# Nanobody design against a DUF4188 domain-containing protein

Target, a DUF4188 domain-containing protein: MHLRQDRLGQLYSIDRGGRYAIFRETVRNKKTADKPVVLVVGFRLKVLRSSPFFHWLFERLCILTTPFWSGFRGFMIKLWMVNTKTKDYLGIYKWSGKENARIYVENLSKVLHLVSTYGSVWYEIVTSTEFEKYLTRRKQ

Starting nanobody, numbered sequentially rather than by an antibody scheme: QVQLVESGGGLVQPGRSLRLSCAASGYYIGVVNSAWYRQAPGKQRELVASIDYYGNTKYADSVKGRFTISRDNGKNTVYLQMNSLKPEDTAVYYCNVNNGIYWGQGTQVTVSS

All structures and all shifts in binding described here were computed, and none was checked by experiment.

## Round 1: V32I

The change V32I enlarged a binder CDR1 valine that rested against target L8. The variant was predicted to bind worse, so the starting design remained the current lead. No reliable bound arrangement emerged, which left no contacts to explain the result. There may be little room for an extra carbon beside L8.

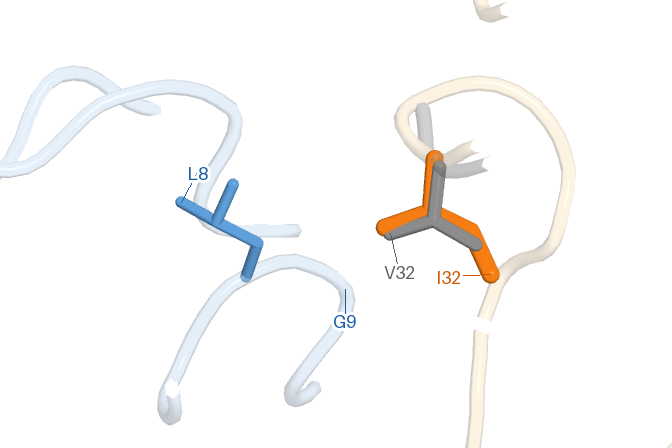
V32I beside target L8 and G9, with the old side chain in gray, the new one in orange and target residues in blue. In every panel, a dashed line is a polar contact in that particular model; the description keeps to bonds found in a majority of the models.

## Round 2: Y53R

In CDR2, Y53R replaced a tyrosine that had no consistent contact with the target. Predicted binding improved greatly, and the variant became the current lead. R53 lay against target F23 and formed a salt bridge with target E59, while binder V31 gained contact with target A21. Arginine probably suited this spot because its long side chain could cover an aromatic ring while bringing a positive charge to the carboxylate.

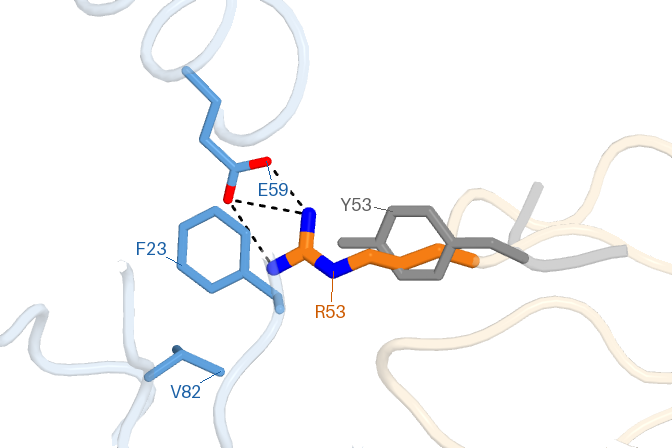
Y53R with target F23, E59 and V82.

## Round 3: R53W

R53W put tryptophan in place of the arginine that touched target F23 and paired with E59. This design was predicted to bind far worse, and R53 stayed. W53 contacted target F23, H55 and E59, but the salt bridge was gone, as was the contact between binder V31 and target A21. A larger surface apparently could not substitute for the charge pair.

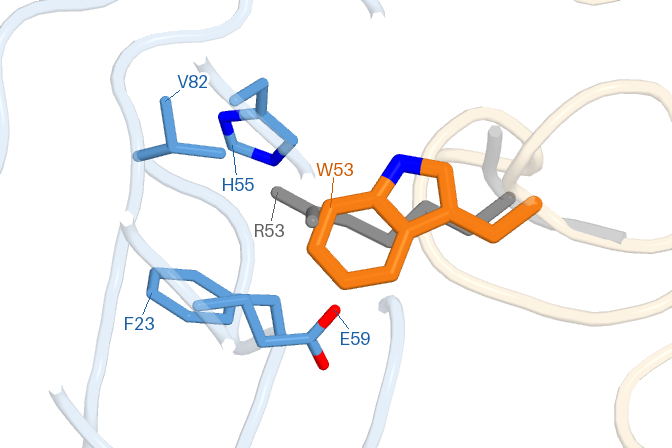
R53W among target F23, H55, E59 and V82.

## Round 4: Y27T and Y28S

Y27T and Y28S shrank neighbouring CDR1 tyrosines. Y27 had touched target L8 and G9 and hydrogen-bonded to the L8 backbone. Y28 had covered target L11, A21 and T84, with a hydrogen bond to K87 and a backbone-to-backbone one to G9. The pair was predicted to bind worse and was dropped.

T27 kept its hydrogen bond and the G9 contact, whereas S28 kept only the backbone bond. Binder V31 left target F23, although binder Y54, N98 and I101 gained contacts with target E59, L8 and Q5, respectively. Lost aromatic packing was the likely cost, but neither change was tested alone.

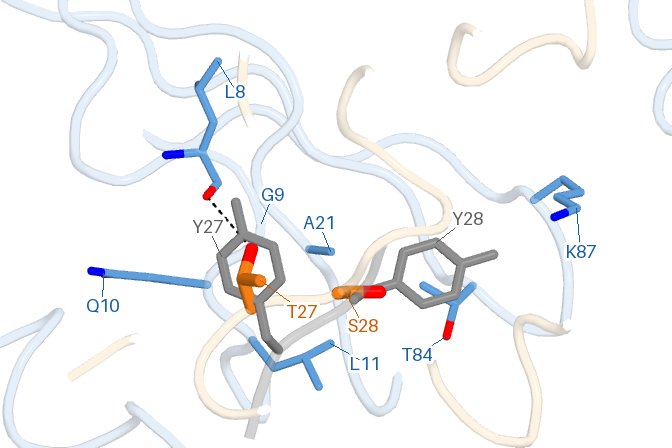
Y27T and Y28S with target L8, G9, Q10, L11, A21, T84 and K87.

## Round 5: Y28V and Y54F

Y28V removed the ring that reached target L11, A21, T84 and K87. Y54F took the hydroxyl from a CDR2 tyrosine that touched target W56 and hydrogen-bonded to E59. Binding was predicted to be worse, and neither change was kept.

V28 held on to target G9, L11 and A21 but fell short of T84 and K87. F54 met target H55, W56 and E59 without the hydrogen bond, and binder I101 reached target Q5. Either the shorter side chain at 28 or the missing hydroxyl at 54 could have been responsible.

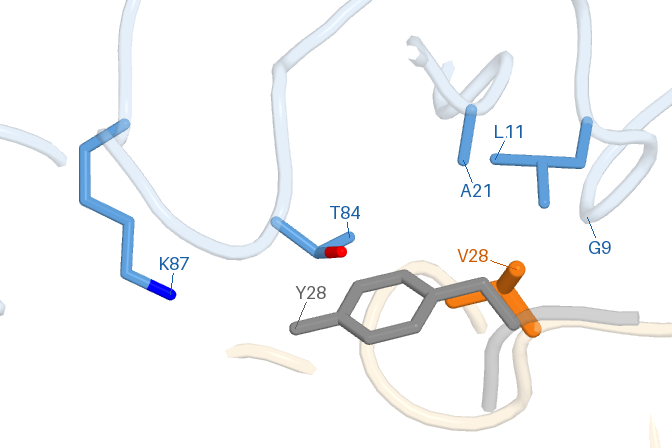
Y28V with target G9, L11, A21, T84 and K87.

## Round 6: V31I and R53Y

V31I enlarged the CDR1 valine lying on target A21 and F23, while R53Y restored tyrosine where arginine had engaged F23 and E59. The combination was predicted to bind far worse and was set aside. It could not be placed on the target with confidence. Undoing round 2 probably explained much of the loss, though crowding by I31 may have added to it.

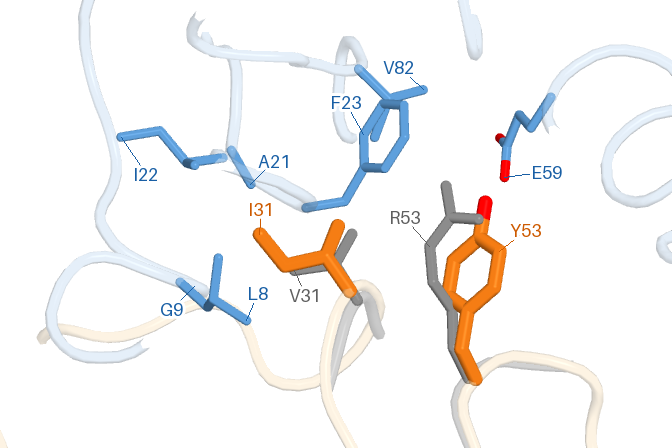
V31I and R53Y laid onto the earlier design's pose, near target A21, I22, F23, E59 and V82.

## Round 7: V31L

V31L alone altered the binder's contact point with target A21 and F23. Much worse binding was predicted, so valine stayed. The bound position was again too uncertain to read contacts from. Leucine is hydrophobic like valine but longer and branched farther out, suggesting that shape mattered here.

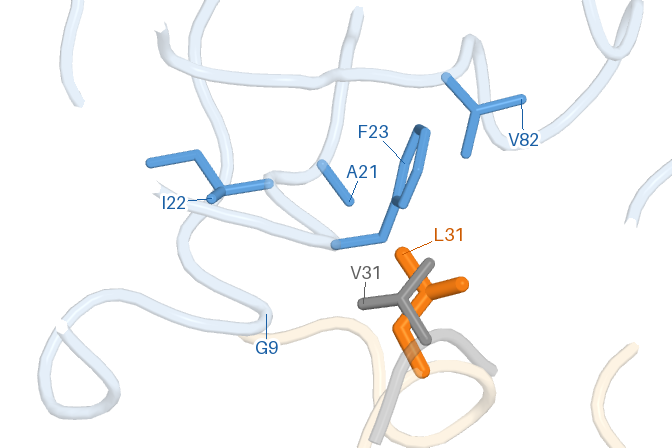
V31L near target G9, A21, I22, F23 and V82.

## Round 8: Y28D

Y28D swapped in aspartate for the tyrosine that covered target L11, A21 and T84 and bonded to G9 and K87. The variant was predicted to bind far worse than the current lead and was discarded. D28 retained only the backbone bond to G9 and contact with A21, forming no salt bridge with K87. A short, charged side chain probably fitted this largely nonpolar patch poorly.

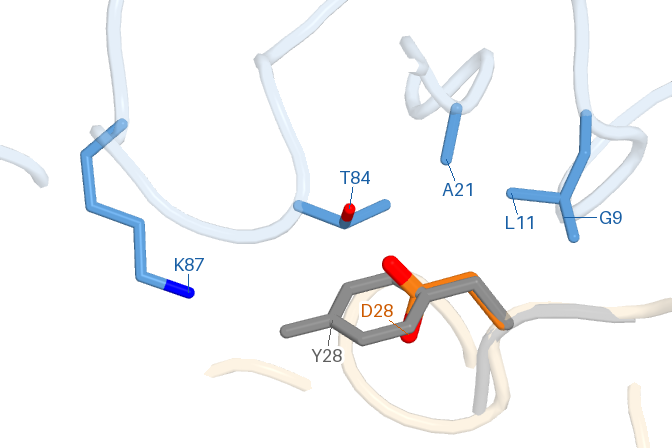
Y28D beside target G9, L11, A21, T84 and K87.

## Round 9: Y28V and R53L

Y28V and R53L put aliphatic residues in place of the tyrosine on the target's L11 patch and the arginine at target F23 and E59. The prediction was for far worse binding, leaving the current lead in place. No dependable model of the complex resulted. Leucine cannot form a salt bridge and valine offers less surface than tyrosine, so both may have contributed.

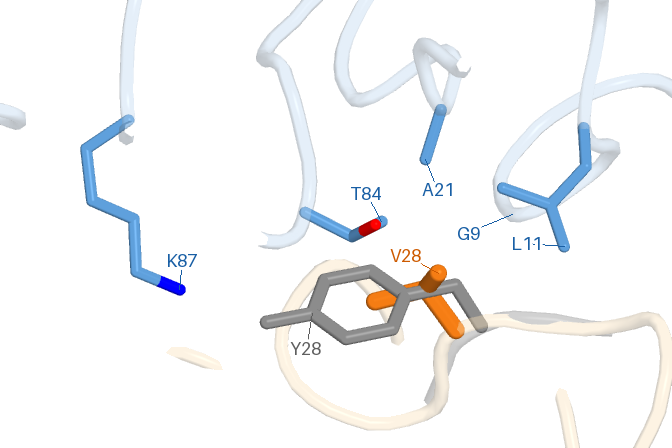
Y28V shown against target G9, L11, A21, T84 and K87.

## Round 10: Y28Q and R53E

Y28Q replaced the ring over target L11, A21 and T84 with an amide, and R53E reversed the charge facing target E59 and F23. This pair was predicted to bind far worse and was not carried forward.

Q28 kept just the G9 backbone bond and the A21 contact, and E53 found no stable partner. Binder V31 lost target A21, while binder Y27 picked up target Q10. Repulsion from E59 and reduced packing at 28 were both plausible causes.

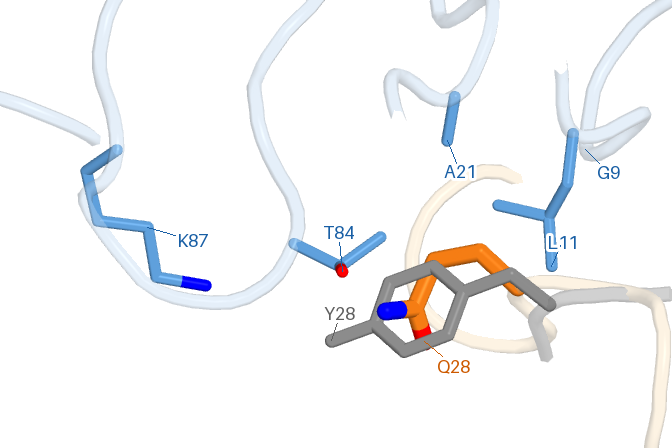
Y28Q with target G9, L11, A21, T84 and K87.

## Round 11: Y27F and Y54W

Y27F removed the hydroxyl from the tyrosine that touched target L8 and G9 and bonded to the L8 backbone. Y54W enlarged the residue that touched target W56 and bonded to E59. Together they were predicted to bind better, and both entered the current lead.

F27 contacted only G9, W54 spread across target H55, W56 and E59, and binder I101 gained target Q5. Broader coverage of the target helix by the indole may have outweighed the lost hydrogen bonds, although the two changes were not separated.

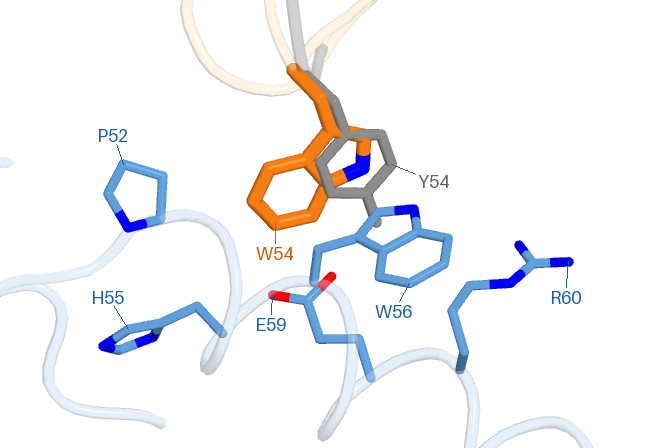
Y54W with target P52, H55, W56, E59 and R60.

## Round 12: Y28W

Y28W enlarged the aromatic residue that, in the current lead, lay on target L11, A21 and T84 and shared a backbone bond with G9. Predicted binding was about the same, so Y28 was retained. W28 made the same contacts, and binder N98 additionally touched target L8. The patch seemed to accept either large ring.

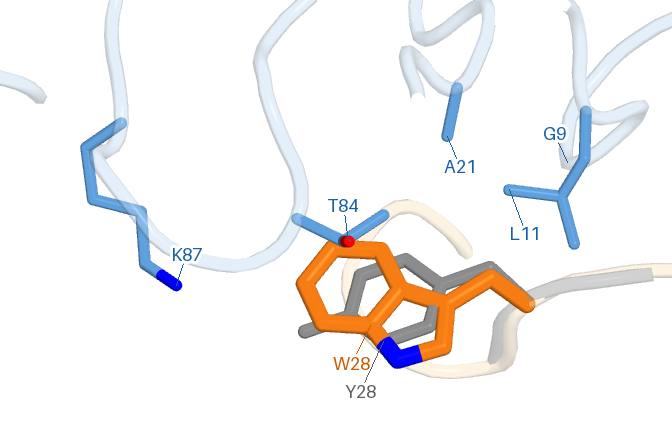
Y28W over target G9, L11, A21, T84 and K87.

## Round 13: Y28K and W54Y

Y28K brought lysine to the position covering target L11, A21 and T84, and W54Y returned tyrosine to the one spanning target H55, W56 and E59. The design was predicted to bind far worse and was dropped.

K28 lost T84 but kept the other contacts, including the G9 backbone bond. Y54 lost H55 and regained its hydrogen bond to E59. A charge on the nonpolar patch and less coverage of the helix may both have hurt.

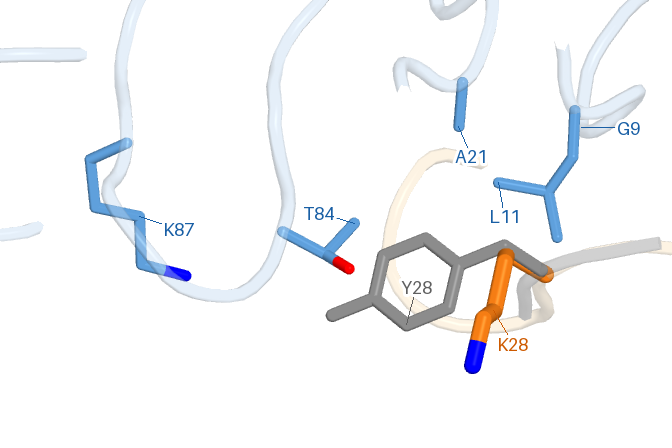
Y28K with target G9, L11, A21, T84 and K87.

## Round 14: W54Y and N98G

W54Y, at the contact with target H55, W56 and E59, was paired with N98G, which removed a CDR3 side chain hydrogen-bonded to the backbone of target Q5. Worse binding was predicted, and the current lead stood. Y54 again gave up H55 and bonded to E59, while G98 made no lasting contact. The smaller ring, the lost Q5 bond or a more flexible loop could each have played a part.

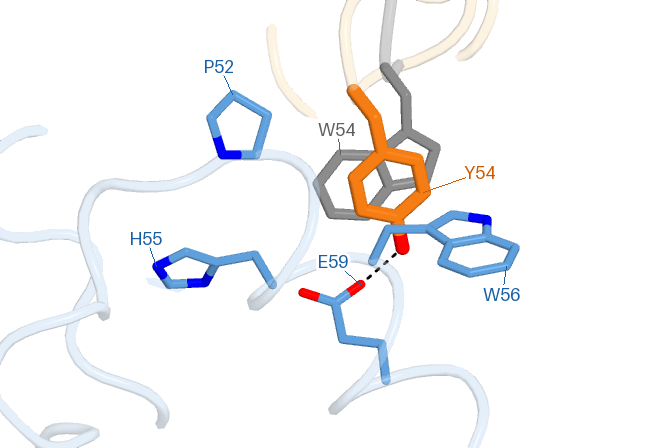
W54Y beside target P52, H55, W56 and E59.

## Round 15: F27Y and V31F

F27Y restored the hydroxyl to the residue touching target G9, and V31F put a ring where valine met target A21 and F23. The variant was predicted to bind worse, so neither change was adopted.

Y27 bonded to the target L8 backbone and touched G9 and Q10, while F31 reached target A21, I22, F23, E59 and V82. However, binder R53 traded its packing against F23 for a hydrogen bond to that residue's backbone, and binder W54 lost target H55 and W56. The bulky F31 may have made its contacts at the expense of CDR2, though it was not tested alone.

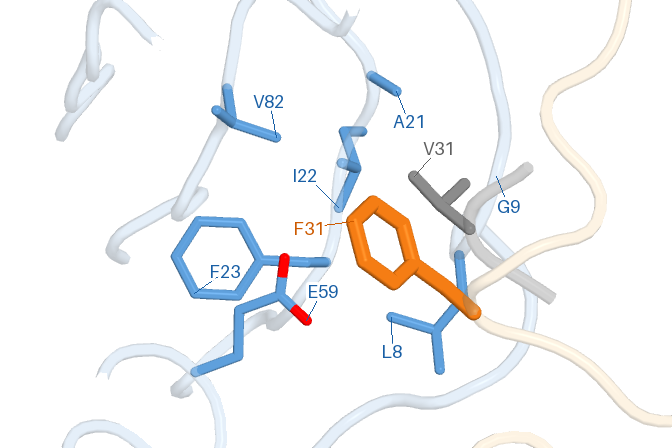
V31F among target A21, I22, F23, E59 and V82.

## Round 16: G26E and F27V

G26E added an acidic side chain at a CDR1 position with no regular target contact, and F27V shrank the residue against target G9. This pair was predicted to bind better and became the current lead.

V27 preserved the G9 contact, E26 only grazed target G9, Q10, K139 and Q140, and binder Y102 gained a hydrogen bond to the backbone of target D6. That bond or a loose attraction to K139 may have helped, but the contacts did not show which change mattered.

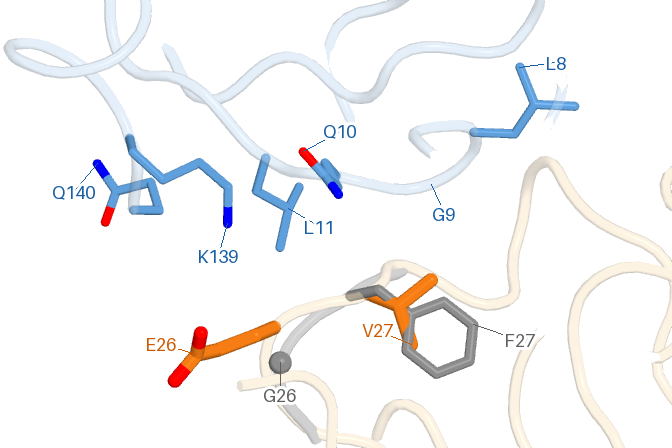
G26E and F27V with target L8, G9, Q10, L11, K139 and Q140.

## Final design and what the target favors

The best design came from round 16. It carried G26E, Y27V, Y53R and Y54W relative to the start and was predicted to bind far better, with a confidently modelled interface.

Final sequence: QVQLVESGGGLVQPGRSLRLSCAASEVYIGVVNSAWYRQAPGKQRELVASIDRWGNTKYADSVKGRFTISRDNGKNTVYLQMNSLKPEDTAVYYCNVNNGIYWGQGTQVTVSS

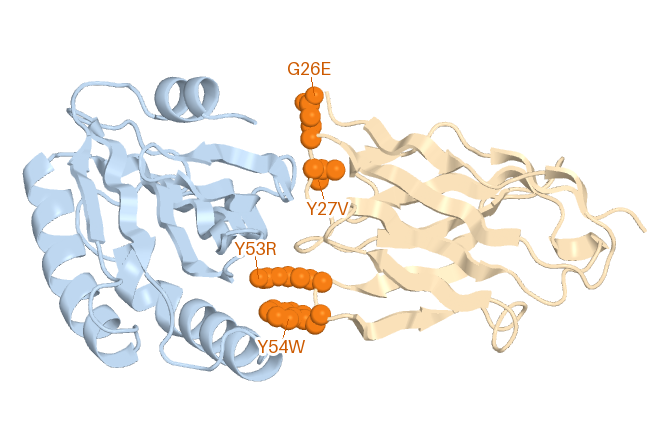
The whole final complex, with the target in pale blue, the binder in pale orange and side chains that differ from the start as orange spheres.

The predictions favored an interface carried by binder CDR1 and CDR2. The clearest preference was for arginine at 53, lying on target F23 and pairing with E59. Position 28 did best with tyrosine or tryptophan over target L11, A21 and T84, its backbone bonded to G9. Compact valines suited 31, against target A21 and F23, and 32, against target L8.

Evidence from paired changes was less direct. It supported tryptophan at 54 across the target helix, glutamate at 26, and keeping binder N98, which like Y102 bonded to the target backbone. Position 27 needed no ring to touch target G9.

The predictions argued against aromatic, aliphatic or acidic replacements for binder R53, small or charged residues at 28, and added bulk at 31 or 32, even where a larger side chain touched more of the target.